# Fitting a nanobody around a toxin's loop leucine

A leucine in one of the loops of the target, a toxin, sat at the centre of this binding site, with several side chains of a 123-residue nanobody gathered around it. Nearby lay a tyrosine-bearing strand and a positively charged helix. All structures and outcomes described here were computed, and none was measured in an experiment.

Target sequence: MNYFLHFLCYSNKKHYICNIKREASMKYSELHRKLRKAGCYPTNRVIAGHPEWYSPLTGKYFPTSHHEKQEVASGTLRKIYRDAGL

Starting nanobody: QVQLQESGGGLVQAGGSLRLSCAASGQTDNINGMGWFRQAPGKEREFVALINWKRGKIYYADSVQGRFTISRDNAETTVYLQMNSLKPEDTAVYYCAARLPNEKNPGGVTVYWGQGTQVTVSS

This is the structural model for those sequences.
């Protein structure tokens, strides 16, 4: 629910909280779990230092990261979801 | 625009078999892969099996490997899922998926989904 407090931005006081849409954070460990549920799997290749994954659903290859505890940047997450077919 | 219609779901006892079908209609000429996903109540949709049209490459989820077989009709845009040795854990709505190139974005894809067919495996 915190993600939907945008309506408070119209207060003209210091506390008009433009409620900052909380960016949902997702670590690569959770991303990889979701990818596996979608049928994706890592290949034996590496792209510019990133592990390559494949989606049977989309037929696309895409990079992820070995760093399982790092958060996935939102632009990267959107691109991976598109390539994976999520 | 592609429409997908699943059929063949039903109630079966553990150890039994079912055969699902998915027929694609509409603008099907560019379909280049079809497959199956499933979703049990309260769970995320998960991959089951998919076949690529080119070269016939087949993919299975580990949980169904050796028990399920995906196949296609040679002349049709229809895929089948033969499900053997069914377990209660296979209970789910099974969705057909079809993959097409995205005409708006070279190298992109579009995936169409069916409305699903219920498979219930009783113990």
């Amino acid at each position: 629910m915190n993600y939907f407090l945008h309506f408070l931005c119209y207060s003209n006081k210091k506390h008009y909280i433009c409620n900052i849409k909380r960016e949902a954070s997702m670590k690569y460990s959770e991303l990889h779990r979701k990818l596996r549920k979608a049928g994706c799997y890592p290949t034996n290749r590496v792209i510019a230092g990133h592990p390559e994954w494949y989606s049977p659903l989309t037929g696309k290859y895409f990079p992820t990261s070995h760093h399982e505890k790092q958060e996935v940047a939102s632009g990267t997450l959107r691109k991976i979801y598109r390539d994976a077919g999520l | 625009q592609v429409q997908l219609q699943e059929s063949g779901g039903g109630l079966v006892q553990a150890g039994g078999s079912l055969r699902l079908s998915c027929a694609a209609s509409g603008q099907t000429d560019n379909i280049n892969g079809m497959g199956w996903f499933r979703q049990a109540p309260g769970k995320e949709r998960e991959f089951v099996a998919l076949i690529n049209w080119k070269r016939g490459k087949i993919y299975y989820a580990d949980s169904v490997q050796g028990r399920f077989t995906i196949s296609r009709d040679n002349a049709e845009t229809t895929v089948y899922l033969q499900m053997n040795s069914l377990k209660p854990e296979d209970t789910a709505v099974y969705y057909c998926a079809a993959r097409l190139p995205n005409e708006k974005n070279p190298g992109g894809v579009t995936v169409y989904w069916g409305q699903g067919t219920q498979v219930t495996v009783s113990s």

Numbering runs sequentially along each chain, without an antibody scheme. The central leucine was the target's Leu57, flanked by Pro56 and Thr58. Each round mutated the incumbent, the best design so far, and was judged against it.

## Round 1: L50I

The nanobody's Leu50, in CDR2, rested against the target's Pro56 and Leu57. With isoleucine there, predicted binding was greatly reduced, and the model found no reliable placement for the nanobody. Isoleucine matches leucine in size but branches closer to the backbone, so shape probably mattered here.

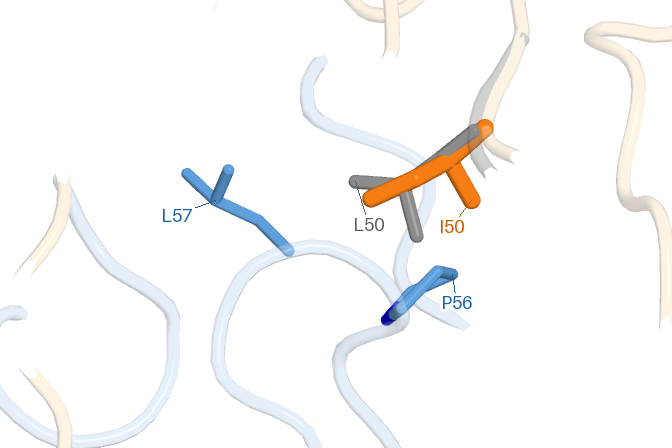
L50I beside the target's Pro56 and Leu57, with the old side chain gray, the new one orange and target residues blue. In every panel, a dashed line is a polar contact in that particular model; the text follows the consensus of the predictions, so the two can differ.

## Round 2: R99F

Arg99, in the nanobody's CDR3, hydrogen-bonded to the backbone of the target's Pro56 and Leu57 and leaned on Thr58. The phenylalanine variant was far less likely to bind, by the model, and its position was uncertain. A plausible cause is that phenylalanine's ring cannot donate hydrogen bonds to the loop's carbonyl oxygens.

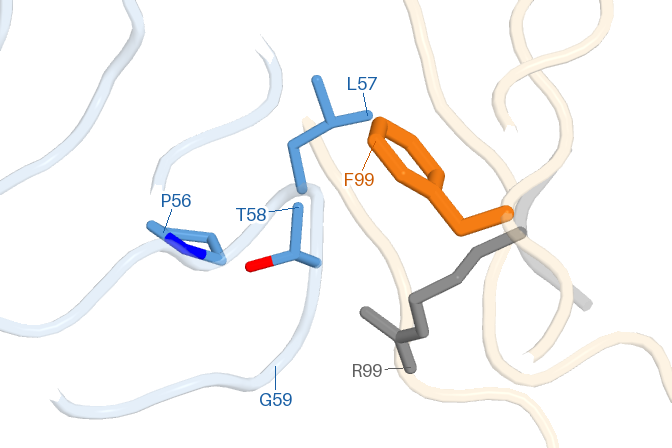
R99F laid onto the earlier design's pose, near the target's Pro56, Leu57, Thr58 and Gly59.

## Round 3: V111I

The nanobody's Val111, in CDR3, touched the target's Leu57. Lengthening it to isoleucine made the modelled interaction much stronger, and this variant became the incumbent. Ile111 met the same partner, so its extra carbon likely filled the space beside Leu57 more snugly while preserving valine's branching.

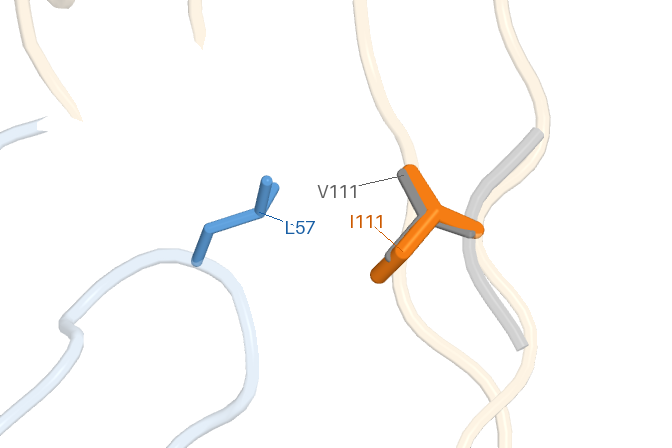
V111I next to the target's Leu57.

## Round 4: A97G

Ala97, in the nanobody's CDR3, only grazed the target's Leu57. On changing it to glycine, the modelled interface deteriorated sharply, leaving no trustworthy arrangement of the pair. So faint a contact hardly explains the loss, though removing the methyl group may have opened a cavity or loosened the base of CDR3.

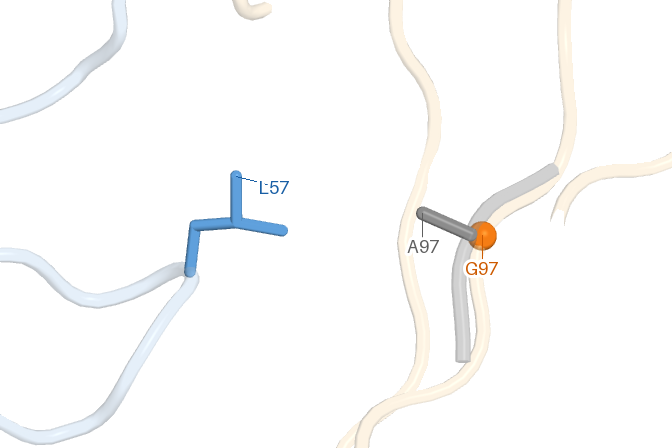
A97G near the target's Leu57.

## Round 5: Y59F/R99Q

The nanobody's Tyr59, in CDR2, lay against the target's Tyr41, Tyr54 and Pro56, while Arg99 held the loop's backbone. With phenylalanine and glutamine in their places, predicted binding was greatly reduced. No dependable complex emerged. Glutamine is shorter than arginine and uncharged, which may have weakened the hold on the loop, but the missing tyrosine hydroxyl could also have contributed.

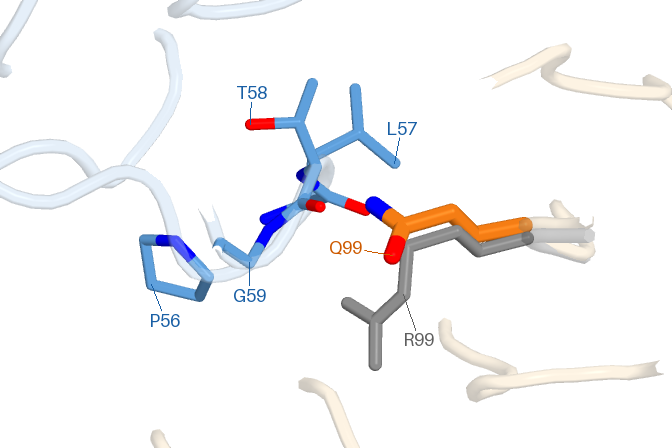
R99Q overlaid on the earlier design's pose, with the target's Pro56, Leu57, Thr58 and Gly59.

## Round 6: N52D/L100A

The nanobody's Asn52, in CDR2, brushed the target's Tyr54 and Pro56, and Leu100, in CDR3, had no lasting target contact. Replacing them with aspartate and alanine improved the modelled interface, and both mutations were carried forward.

Asp52 formed a hydrogen bond to Tyr54, and the nanobody's Arg55 now both hydrogen-bonded to that tyrosine and lay against it. Ala100 stayed clear of the target. The aspartate may have helped position Arg55, although neither mutation was tried alone.

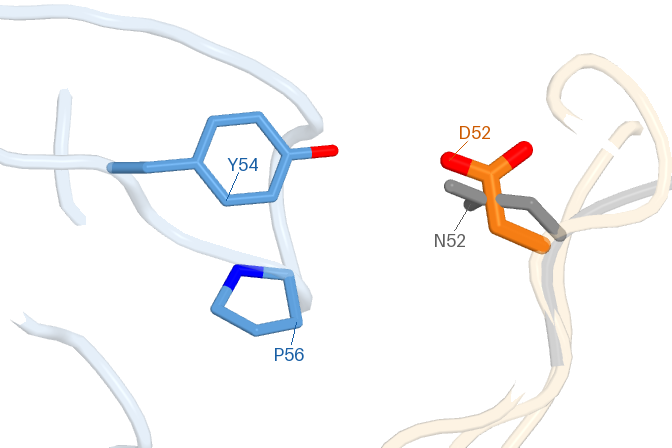
N52D alongside the target's Tyr54 and Pro56.

## Round 7: Y59N/R99T

Asparagine replaced the nanobody's Tyr59, which covered the target's Tyr41, Tyr54 and Pro56, and threonine replaced Arg99, the partner of the loop's backbone. The modelled interaction got weaker.

Asn59 hydrogen-bonded to Tyr41 and still met Pro56, while Thr99 merely touched Leu57. The nanobody's Leu50 lost both its contacts, and Arg55 traded its bond to Tyr54 for one to the backbone of the target's Thr58. The smaller side chains apparently let the interface shift, and the new contacts did not compensate.

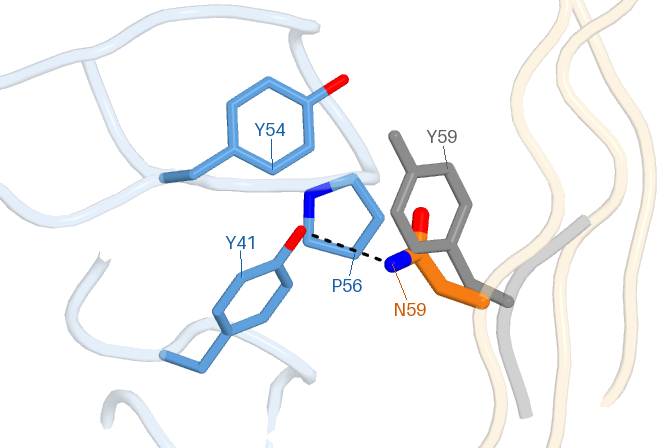
Y59N with the target's Tyr41, Tyr54 and Pro56.

## Round 8: G107N/I111P

In the nanobody's CDR3, Gly107 made a backbone hydrogen bond to the target's Lys60, and Ile111 adjoined Leu57. Asparagine and proline at these positions left the design far less likely to bind, by the model.

Both contacts survived, but the nanobody's Leu50 lost touch with Leu57, and Arg99 now rested on that leucine without bonding to its backbone. Proline's rigid ring may have distorted the pocket, though the asparagine cannot be ruled out.

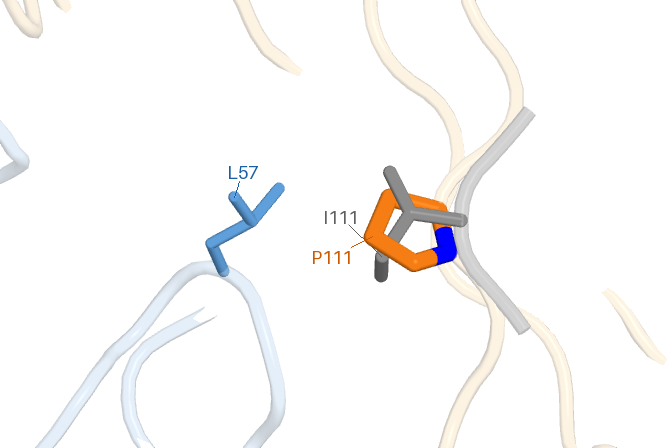
I111P beside the target's Leu57.

## Round 9: L50W

The nanobody's Leu50, seated against the target's Pro56 and Leu57, was enlarged to tryptophan. Predicted binding was reduced.

Trp50 kept both contacts and added a hydrogen bond to the backbone of Pro56. However, the nanobody's Arg55 let go of the target's Tyr54, and its Glu44 lost a salt bridge to the target's Arg33. The bulky ring probably nudged the partners out of alignment, costing more elsewhere than it gained locally.

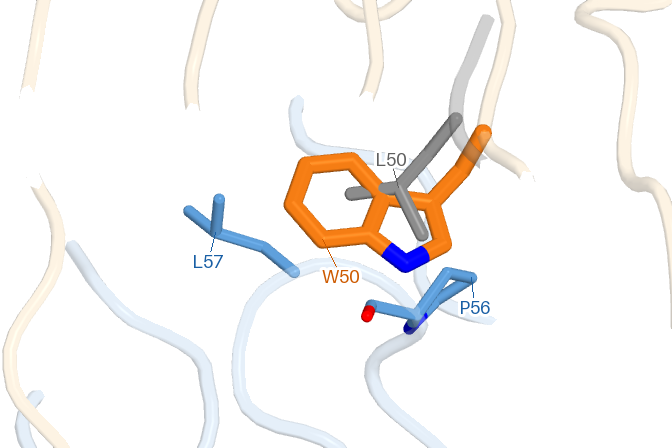
L50W against the target's Pro56 and Leu57.

## Round 10: L50Y/I111T

The nanobody's Leu50 and Ile111 both bordered the target's Leu57, with Leu50 also reaching Pro56. After their conversion to tyrosine and threonine, the modelled interface deteriorated badly, and the model could not settle on a binding position. Each mutation brought a hydroxyl toward a nonpolar spot, and tyrosine also added bulk, so either could have been responsible.

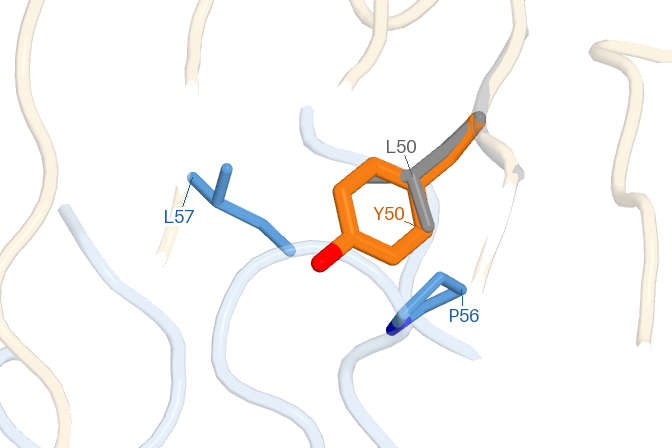
L50Y superimposed on the earlier design's pose, near the target's Pro56 and Leu57.

## Round 11: G107Y

Tyrosine replaced the nanobody's Gly107, whose backbone bonded to the target's Lys60. Predicted binding was essentially unchanged, and the incumbent stayed. Tyr107 made the same hydrogen bond and nothing more, suggesting that its ring had room but found no useful partner.

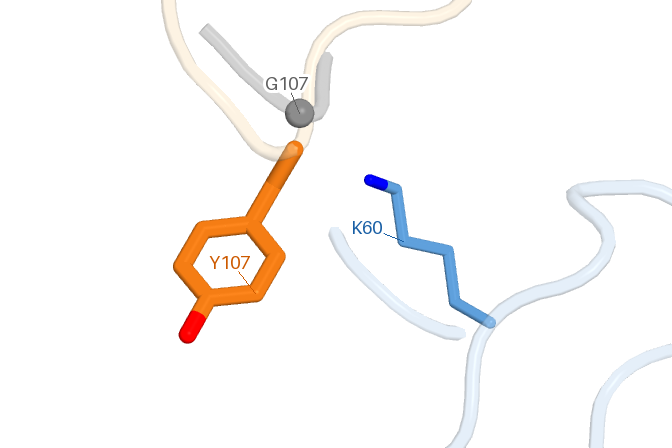
G107Y near the target's Lys60.

## Round 12: L50P/G107H

Proline took the place of the nanobody's Leu50, the neighbour of the target's Pro56 and Leu57, and histidine that of Gly107, which bonded to Lys60. The modelled interaction got much weaker, with no credible docked structure. Since position 107 had tolerated a ring, proline is the likelier cause, as it shortens the side chain and can disrupt a strand.

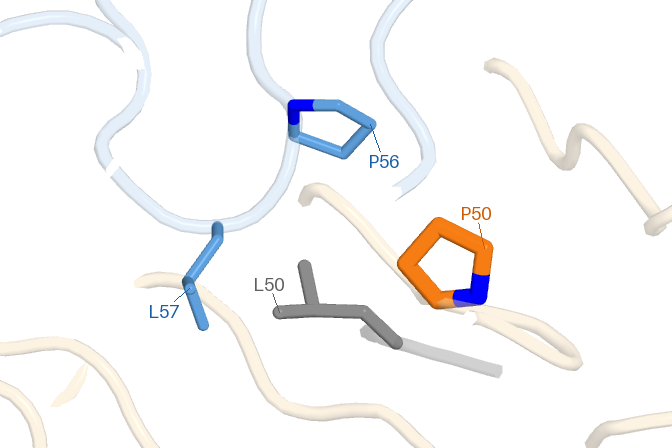
L50P with the target's Pro56 and Leu57.

## Round 13: Y59K/G107P

The nanobody's Tyr59, spanning the target's Tyr41, Tyr54 and Pro56, became lysine, and Gly107, linked through its backbone to Lys60, became proline. By the model, this design was less likely to bind.

Lys59 reached Tyr41 and Pro56 but missed Tyr54, and Pro107 only skimmed Lys60. The nanobody also lost the bond from Arg99 to the backbone of Leu57 and the salt bridge from Glu44 to Arg33. Lysine offers no flat face and proline constrains the backbone, so both may have contributed.

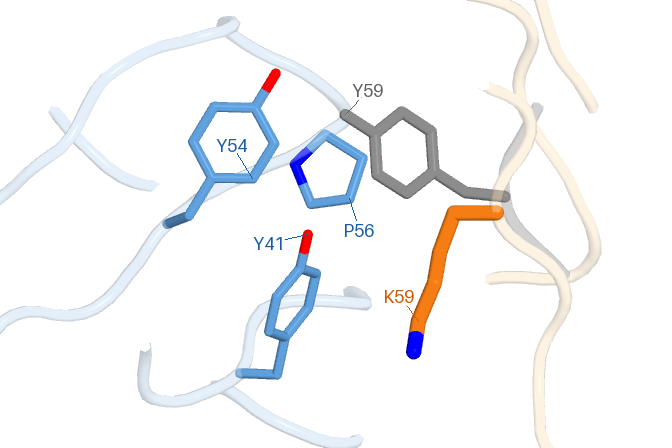
Y59K near the target's Tyr41, Tyr54 and Pro56.

## Round 14: Y59H/V109A

Histidine replaced the nanobody's Tyr59, which faced the target's Tyr41, Tyr54 and Pro56, and alanine replaced Val109, a CDR3 residue touching Thr58 and Lys60. The modelled interface deteriorated markedly.

His59 retained all three partners, whereas Ala109 scarcely reached Thr58. The nanobody's Leu50 lost Leu57, Arg55 lost its bond to Tyr54, and Glu44 parted from Arg33. Shrinking two side chains together seems to have loosened the fit across the site.

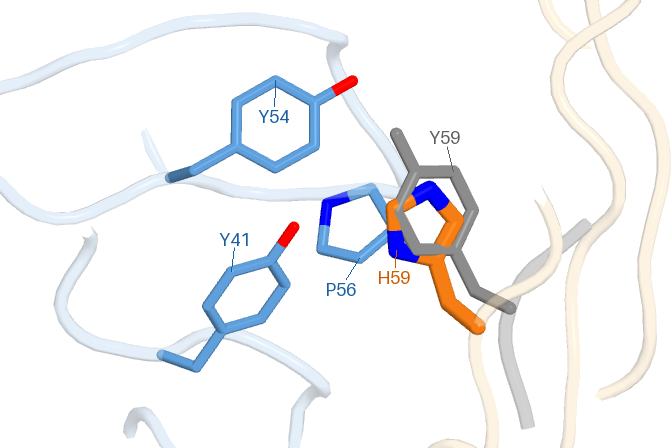
Y59H beside the target's Tyr41, Tyr54 and Pro56.

## Round 15: L50I/R99Y

The nanobody's Leu50 and Arg99 held the target's Pro56 and Leu57 through nonpolar contact and hydrogen bonds, respectively. With isoleucine and tyrosine substituted, predicted binding was severely reduced, and the complex was poorly defined. L50I had been damaging alone, so this says little about tyrosine at position 99 except that it offered no rescue.

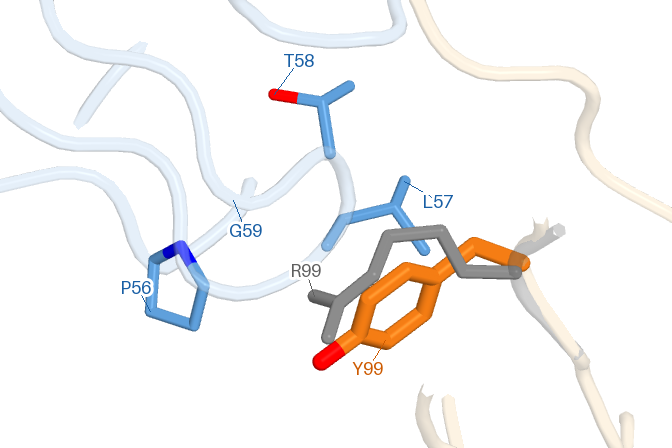
R99Y placed on the earlier design's pose, with the target's Pro56, Leu57, Thr58 and Gly59.

## Round 16: G33A/G107S

The nanobody's Gly33, in CDR1, made no persistent target contact, and Gly107 bonded to the target's Lys60. With alanine and serine there, the modelled interaction got stronger, and both mutations were kept.

Ala33 remained out of contact, and Ser107 only brushed Lys60, without the hydrogen bond. These contacts do not explain the gain. Replacing flexible glycines may have steadied the nanobody's loops, but neither mutation can be singled out.

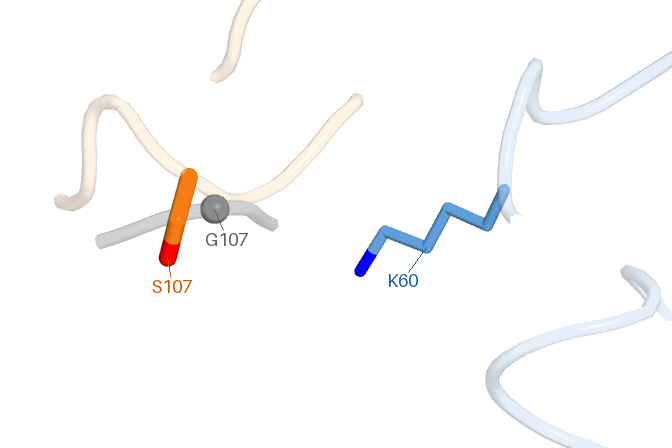
G107S near the target's Lys60.

## What this target wants from a binder

The best design carried G33A/N52D/L100A/G107S/V111I. Its predicted binding was greatly improved over the start, and the model was confident of its interface.

Final nanobody: QVQLQESGGGLVQAGGSLRLSCAASGQTDNINAMGWFRQAPGKEREFVALIDWKRGKIYYADSVQGRFTISRDNAETTVYLQMNSLKPEDTAVYYCAARAPNEKNPSGVTIYWGQGTQVTVSS

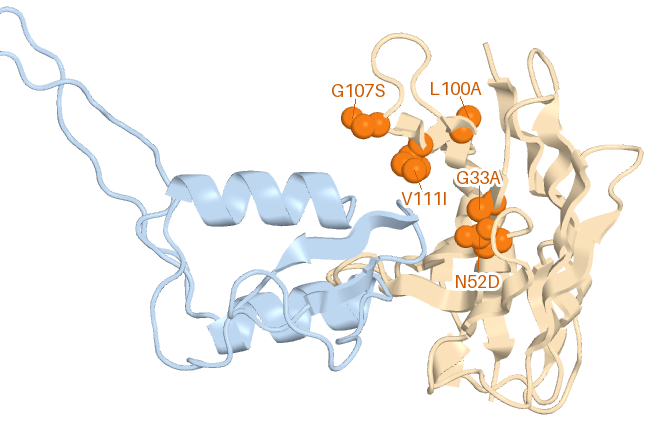
The final complex, with the target pale blue, the nanobody pale orange and the side chains that differ from the start as orange spheres.

The predictions favor a close nonpolar enclosure for the target's Leu57, built from the nanobody's Phe37, Leu50, Ile111 and Trp113. Isoleucine surpassed valine at 111, leucine beat every alternative tried at 50, and alanine beat glycine at 97. They also favor the nanobody's Arg99 for bonding to the backbone of the target's Pro56 and Leu57, with Val109 against Thr58.

At the target's tyrosines, the preferred design kept the broad ring of the nanobody's Tyr59, though that residue was only ever changed alongside another. The nanobody's Arg55 bonded to the target's Tyr54, Tyr61 and Gly59 backbone, while Asp52's earlier bond was no longer evident.

On the target's helix, the nanobody's Glu44 paired with Arg33 and Lys34, Glu46 paired with Lys37, and Phe47 made a backbone hydrogen bond to Lys37. These framework positions were never varied, but acidic side chains suit such a basic surface.

The predictions argue against bulky rings or altered branching at nanobody position 50, against giving up Arg99, and probably against proline or polar groups beside the target's Leu57. Position 107 was more forgiving, and its hydrogen bond appeared dispensable. Overall, they favor a snug fit around the target's loop over an extra contact that disturbs the rest of the interface.